The starting design was a 94-residue minibinder against a winged helix-turn-helix domain-containing protein from Fusobacteriales. All structures and changes in binding described here were computed, and none was measured in the lab.

Target sequence: MKYSFEKTGAAAGKVWNYLNENGATGIKAMVDNSELKKDEVLLALGWLFREEKIGSEKKGRTIVFFLK

Starting design: NNKKKFSKKRKREIKKRLKKAIKILDDMEKEKGFPDFTEADIREGKKDLKALLKMVEKNEPTPKLAQLLKLFAAYIIILELSKEAAKEDKKKKQ

Here is the predicted structure of the unmutated complex.
């Protein structure tokens, strides 16, 4: 298992900044438009969601996330 | 705290959540209605969750296990949200 808190904390900051600049965004767009790997994006989103810093909204079969 | 064993109740709750997450990944693999998850994503996720389940079964909570559970709790939230999104496309629950 190659996960770490340090990398997740940095990824969370980058994802937060991305949402701040781009508004509601899905997982695929974040992976395509960032230097982050998919697992890093997923962990960062989960972390921000646990901290109640982002919300989610269904869009078709996928989910978009936005800053609260 | 240091080297505590999980209570029977907490161990059962953690195992239940991990098994539910593994089932979500199994469903994603079969149904193919989840554009955000590739076959590689599903395979690696199941491998990691199964390894974590084995560590919980041994009931030896180390600081490393505690960190992994916290990281995977975040991951599991995203899985659950993805399942709910696909479920809504079927209009209502059955």
């Amino acid at each position: 298992m190659k996960y770490s808190f340090e990398k997740t904390g940095a990824a969370a900051g980058k994802v937060w900044n991305y949402l701040n600049e781009n508004g509601a965004t899905g997982i695929k767009a974040m992976v395509d438009n960032s230097e982050l790997k998919k697992d890093e994006v997923l962990l960062a989103l989960g972390w921000l969601f646990r901290e109640e810093k982002i919300g989610s909204e269904k869009k078709g079969r996928t989910i978009v996330f936005f800053l609260k | 705290n240091n080297k505590k064993k999980f209570s029977k109740k907490r161990k059962r709750e953690i195992k239940k959540r991990l098994k539910k997450a593994i089932k979500i990944l199994d469903d994603m693999e079969k149904e193919k209605g989840f554009p955000d998850f590739t076959e590689a994503d599903i395979r690696e996720g199941k491998k990691d969750l199964k390894a974590l389940l084995k560590m919980v079964e041994k009931n030896e909570p180390t600081p490393k296990l505690a960190q992994l559970l916290k990281l995977f709790a975040a991951y599991i939230i995203i899985l659950e949200l993805s399942k709910e999104a696909a479920k809504e496309d079927k209009k209502k629950k059955q």

The binder's helix 3 lay across the target. Near one end, its L71 sat among target Y3, S4, F5 and T8. In the middle, binder A74, Y75, I77, I78 and L81 covered a largely nonpolar helical face running from target L42 to R50. At the far end, binder D89 formed a salt bridge with target R61. A binder loop carrying D36 and F37 met target I27, K38, L42 and T62, while D41 and D48 in helix 2 made polar contacts with target K38 and Y3.

## Variant 1: L71→R, E88→L

Together, these helix 3 swaps made a much poorer predicted binder. The arginine gave up the leucine's contacts with target Y3, S4, F5 and T8 and only grazed L43. Position 88 lost a marginal contact with target K58. Putting a charge into a largely nonpolar site was the likelier problem, though the swaps were not separated.

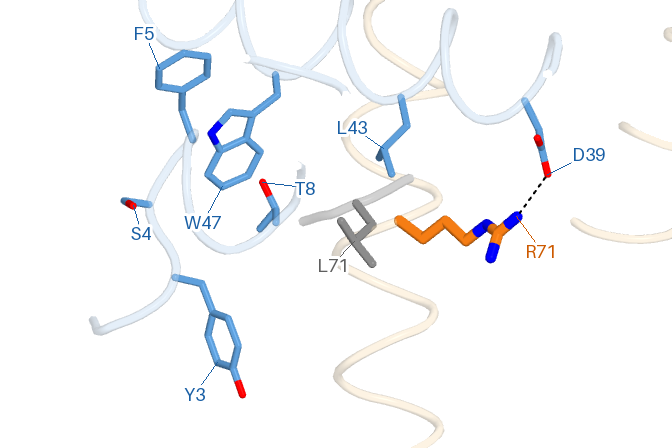
L71→R near target Y3, F5, T8 and L43, with the old side chain gray, the new one orange and target residues blue. Each close-up shows one of several predicted models, with close polar atoms joined by dashes; the description keeps to bonds found in a majority of the models.

## Variant 2: F37→H, L81→I, D89→E

Computed binding went down with this set. In the binder's loop, the more polar histidine lost the phenylalanine's contact with target L42. On helix 3, I81 kept target F49 and added I63, while E89 rested against target R61 without the former salt bridge. Either loss could have mattered, and the starting design stayed as the working design.

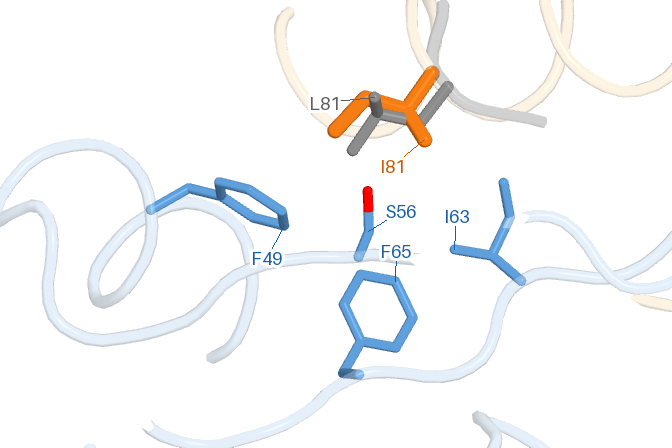
L81→I beside target F49, I63 and F65.

## Variant 3: A74→L

This swap in the middle of helix 3 was computed to be favorable. Alanine had touched target G46 and W47, and leucine kept both while reaching R50. Glycine leaves room on a helix surface, which the larger side chain probably filled. The binder's loop also gained contacts with target R61 and T62. L74 was carried forward.

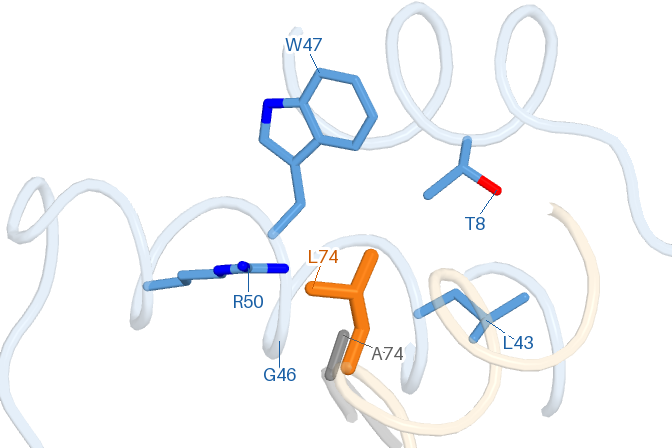
A74→L facing target G46, W47 and R50.

## Variant 4: L81→H

Histidine at this helix 3 position was predicted to be very harmful. Leucine had lain against target F49 and I63, but histidine retained only F49. Hydrogen bonds from binder D36 to target T62 and from the A85 backbone to target K58 also disappeared. A polar ring seemed a poor match for this greasy patch.

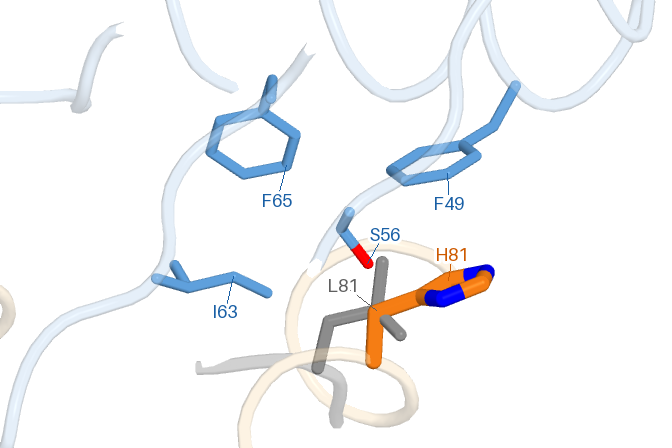
L81→H with target F49, I63 and F65.

## Variant 5: L71→Y

With tyrosine at 71, the design ranked far lower. The ring kept target F5 and found W47, but left Y3 and S4. A new salt bridge from binder E88 to target K58 did not make up for the changes. Together with the arginine variant, this suggested that the site suited a compact, nonpolar side chain.

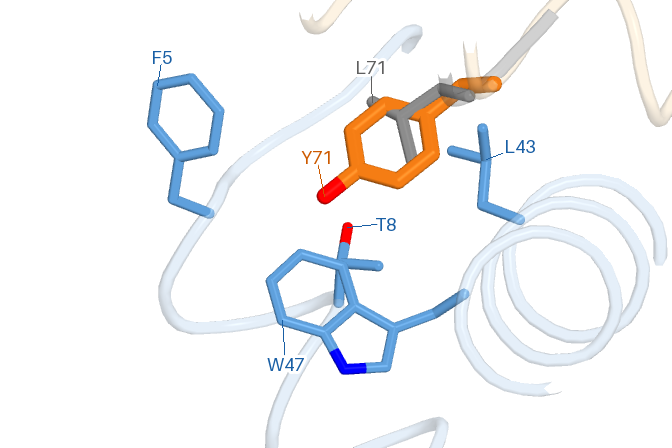
L71→Y near target F5, T8 and W47, with the old binder overlaid on the new pose.

## Variant 6: D48→E

Lengthening this helix 2 acid was predicted to be harmless, with no real gain either. The aspartate's hydrogen bond to target Y3 vanished, and glutamate found no lasting partner, so that bond probably contributed little. The working design kept D48.

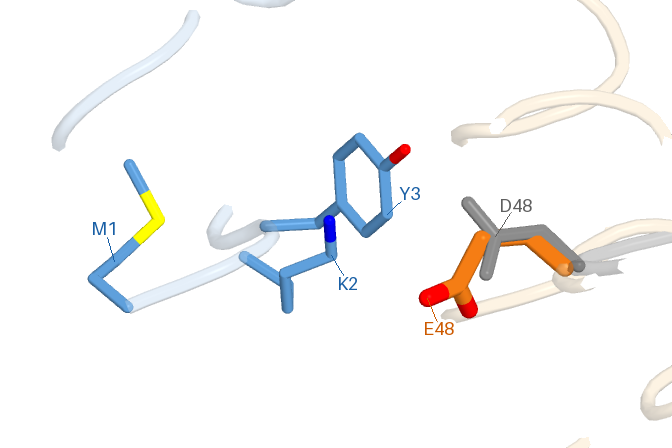
D48→E next to target M1, K2 and Y3.

## Variant 7: L68→I, A85→N, E88→H

These helix 3 swaps were computed to be strongly unfavorable. Beforehand, L68 had touched target Y3, A85 had nestled against target K58 and I63, and E88 had no regular partner. The variant could not be placed reliably on the target, so its contacts offered no explanation. Crowding at 85 was one possibility.

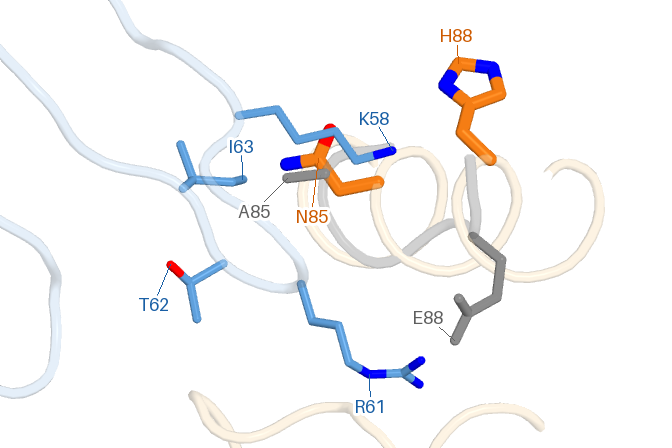
A85→N and E88→H near target K58, R61, T62 and I63.

## Variant 8: L81→W

Tryptophan at 81 sent computed binding sharply down. The prediction gave no trustworthy arrangement of the complex, leaving nothing to compare with the leucine's contacts at target F49 and I63. Tryptophan may simply have been too big. Since histidine had also fared badly, shape probably mattered here along with hydrophobicity.

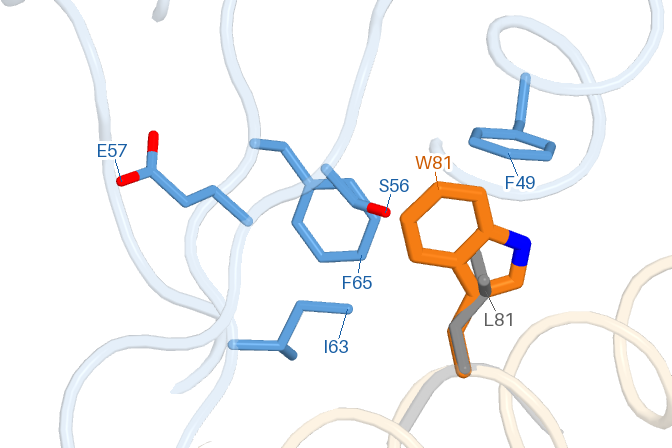
L81→W near target F49, I63 and F65, with the variant superimposed on the earlier design's pose.

## Variant 9: K4→A, F34→H, D41→E

This combination was a better predicted binder. In helix 2, E41 preserved the aspartate's salt bridge with target K38. Loop position 4 stayed away from the target, and loop position 34 lost a faint contact with target R61. Nearby, binder D36 and F37 added contacts with target T62 and K38, respectively. The contacts did not single out a cause, and all three swaps entered the working design.

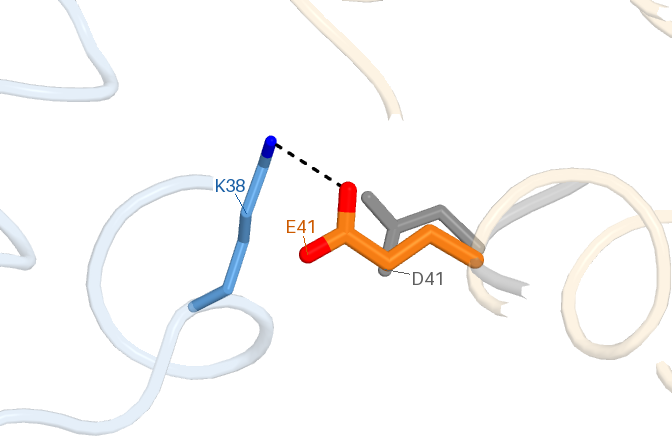
D41→E beside target K38.

## Variant 10: D89→A

Removing this acid from helix 3 was predicted to be very harmful. D89 had no persistent contact in the working design, and alanine actually touched target R61, so the direct contacts did not explain the drop. However, binder A85 and K87 lost backbone hydrogen bonds to target K58. The negative charge may have helped position the helix beside target K58 and R61.

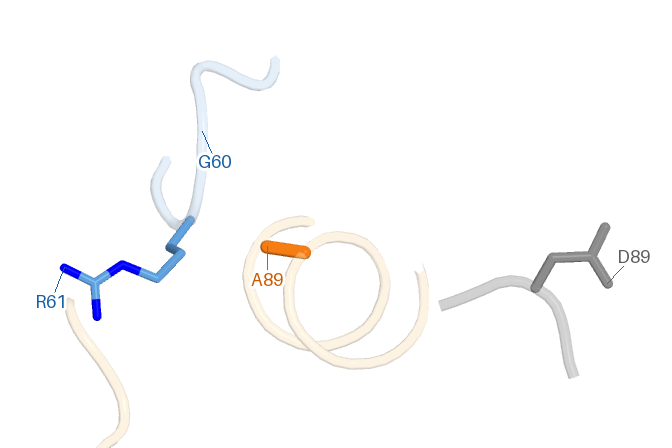
D89→A near target G60 and R61, with the old binder overlaid on the new pose.

## Variant 11: S82→L, A86→I

Computed binding went up with these two helix 3 swaps. Serine had only brushed target I63, whereas L82 reached I27, T62 and I63. I86 traded a backbone hydrogen bond to target R61 for a light touch, and binder H34 gained a hydrogen bond to the R61 backbone. Covering the target's isoleucines with leucine was a plausible cause, though it was not isolated. Both swaps were kept.

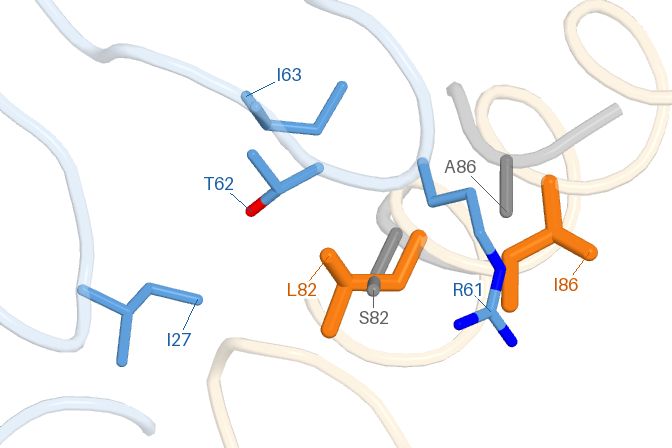
S82→L and A86→I with target I27, R61, T62 and I63.

## Variant 12: F37→Y, A85→R

This pair ranked far below the working design. Y37 kept the phenylalanine's contacts with target K38 and L42. R85 left the alanine's spot against target K58 and I63, and although it hydrogen-bonded to the backbone of G60 and R61, it brought its positive charge close to that of R61. Repulsion and bulk may have outweighed the new bonds, but a cost from the tyrosine could not be excluded.

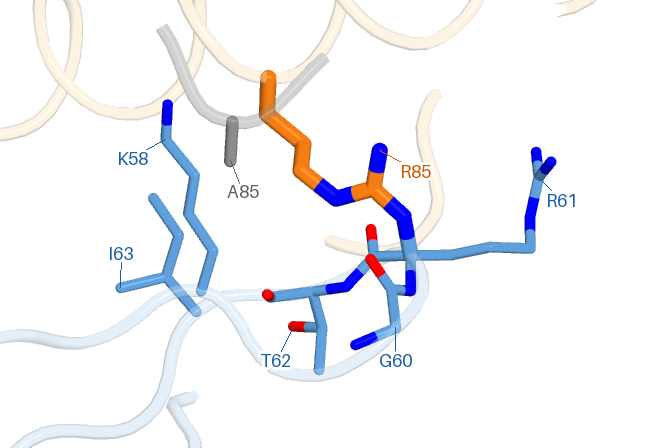
A85→R among target K58, G60, R61 and I63.

## Variant 13: L74→V

Valine at 74 made a much poorer predicted binder. It still touched target L43, G46 and W47 but, like the original alanine, fell short of R50. That pointed to reach as the leucine's advantage. Valine's branching near the backbone also makes it less comfortable in a helix.

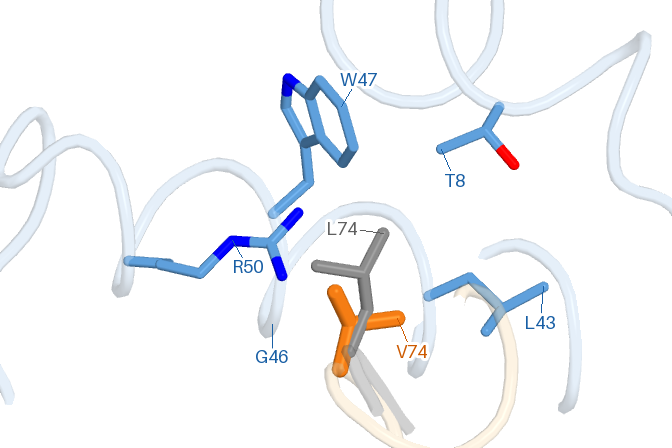
L74→V facing target L43, G46, W47 and R50.

## Variant 14: Q67→M

This helix 3 swap was predicted to be helpful. Glutamine had touched only target F5, while methionine spread across M1, Y3, S4 and F5, and binder L68 regained contact with Y3. A flexible, nonpolar chain probably suited the target's N-terminal stretch better than an amide did. M67 joined the working design.

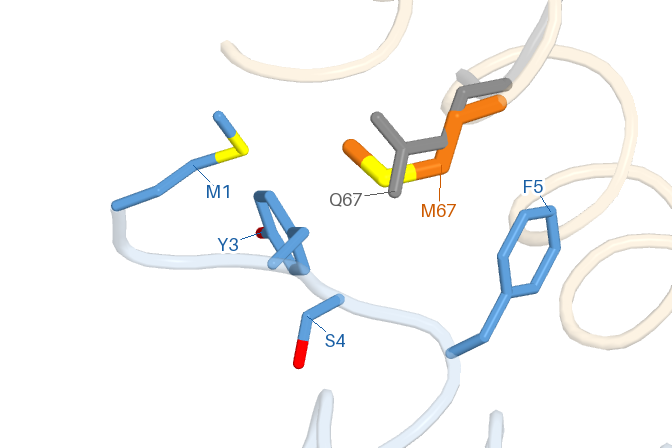
Q67→M along target M1, Y3, S4 and F5.

## Variant 15: H34→Y, D36→Y, I78→M

The three swaps together were computed to be highly unfavorable. In the loop, Y34 lost the histidine's hold on target R61 and T62. Y36 gave up target I27 and the hydrogen bond to T62, reaching I63 and the R61 backbone instead. Binder E31 also lost its salt bridge with R61. On helix 3, M78 kept the isoleucine's contacts with target L42, L45, G46 and F65 and added F49, making the loop the likelier source of trouble.

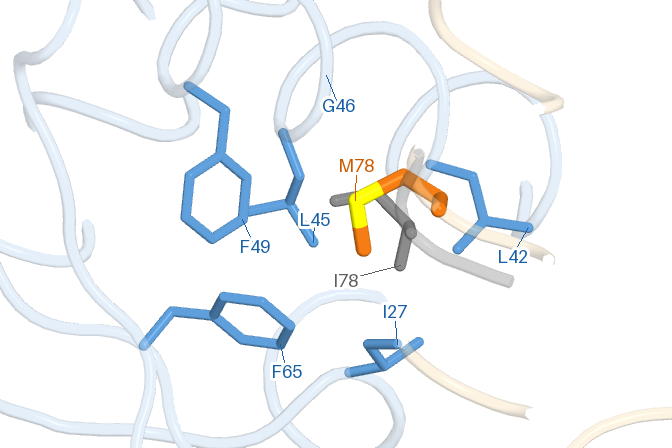
I78→M with target L42, L45, G46, F49 and F65.

## Variant 16: D36→Y, Y75→M

Computed binding fell steeply with this pair. Y36 again lost target I27 and the hydrogen bond to T62, and binder E31 and H34 let go of target R61. On helix 3, M75 kept target L42 but exchanged D39 for L43. The recurring pattern suggested that tyrosine at 36 disturbed the loop, although it was never tried alone.

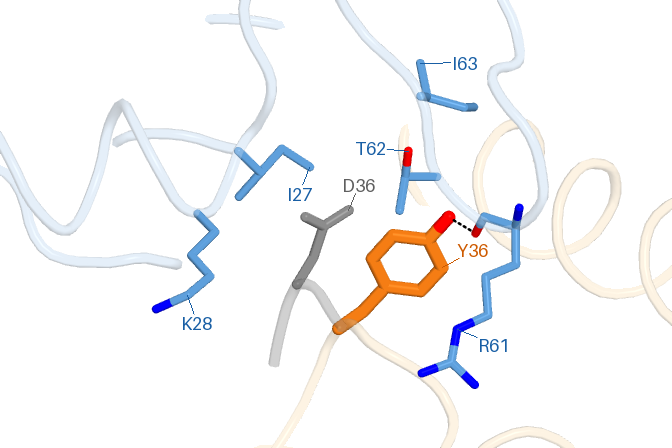
D36→Y near target I27, R61, T62 and I63.

## Variant 17: M67→F

Phenylalanine at 67 ranked lower than methionine. It touched the same target residues, M1, Y3, S4 and F5, but binder L68 lost target Y3, and binder L71 shifted from target S4 toward L43. The rigid ring may have nudged its neighbors out of place, and M67 stayed.

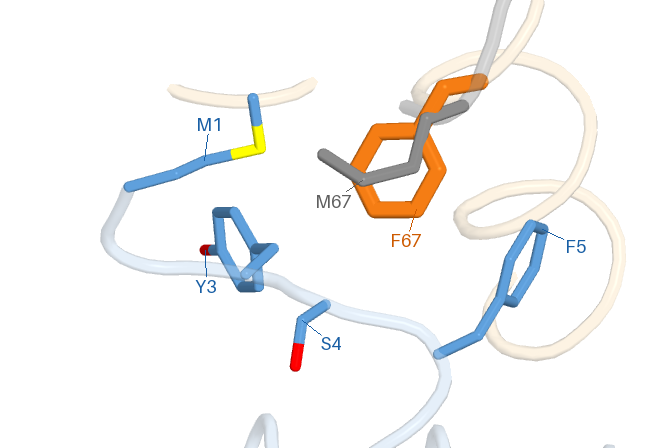
M67→F against target M1, Y3, S4 and F5.

## Variant 18: L74→Y

This swap left computed binding about level. Tyrosine met target G46, W47 and R50, just as leucine had. The site apparently had room for a ring, and the result fit the idea that a side chain here should reach R50. L74 was retained.

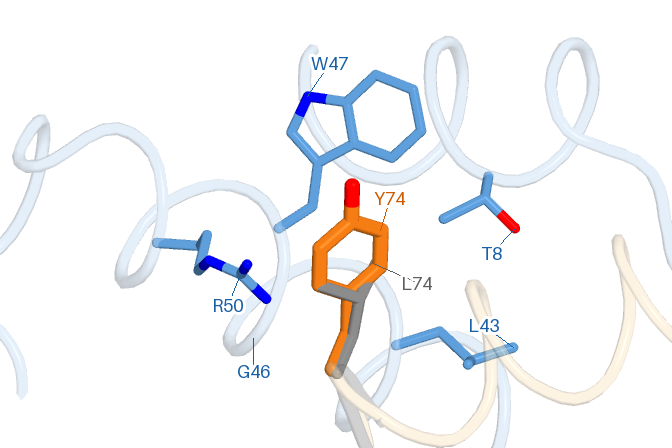
L74→Y facing target G46, W47 and R50.

## Variant 19: F37→L

Leucine at this loop position was a far poorer predicted binder. Phenylalanine had rested firmly against target K38 and L42, which leucine only skimmed. Binder E31, G33 and H34 also lost their polar bonds to target R61. The large ring probably braced the whole loop, consistent with the earlier loss of the L42 contact with histidine.

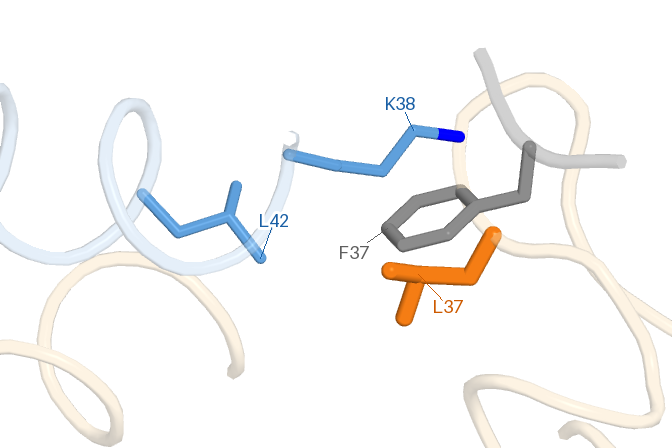
F37→L beside target K38 and L42.

## What the predictions favor

The best design was variant 14, which carried K4→A, F34→H, D41→E, Q67→M, A74→L, S82→L and A86→I. It was a much better predicted binder than the start, and its interface was modelled with confidence.

Final design: NNKAKFSKKRKREIKKRLKKAIKILDDMEKEKGHPDFTEAEIREGKKDLKALLKMVEKNEPTPKLAMLLKLFALYIIILELLKEAIKEDKKKKQ

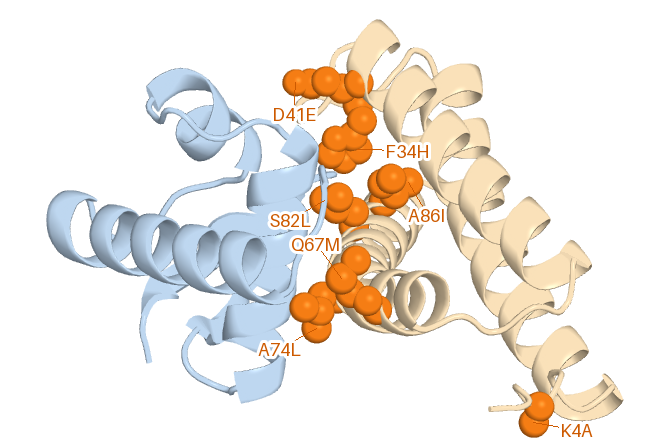
The whole final complex, with the target pale blue, the binder pale orange and side chains that differ from the start as orange spheres.

Against this target, the predictions favored a long nonpolar stripe on helix 3, with each side chain sized to its site. Flexible methionine at 67 and leucine at 71 suited the target's N-terminal stretch around Y3 and F5. Position 74 needed enough length to span target G46, W47 and R50, which leucine and tyrosine supplied. Binder I78 covered target L42, L45 and F65, and leucine was preferred at 81, against target F49 and I63. L82 extended the stripe to target I27, though its support came from a paired swap.

Around that stripe, the predictions favored phenylalanine at 37 against target K38 and L42, and an acid at 89 near target R61. The best design also kept an acid at 41 opposite target K38, aspartate at 36 and a small residue at 85, although these were never tested singly. The clearest things to avoid were rings at 67, 71 and 81, short side chains at 74, leucine at 37 and alanine at 89. Evidence from combined swaps also argued against arginine at 71 or 85 and tyrosine at 36.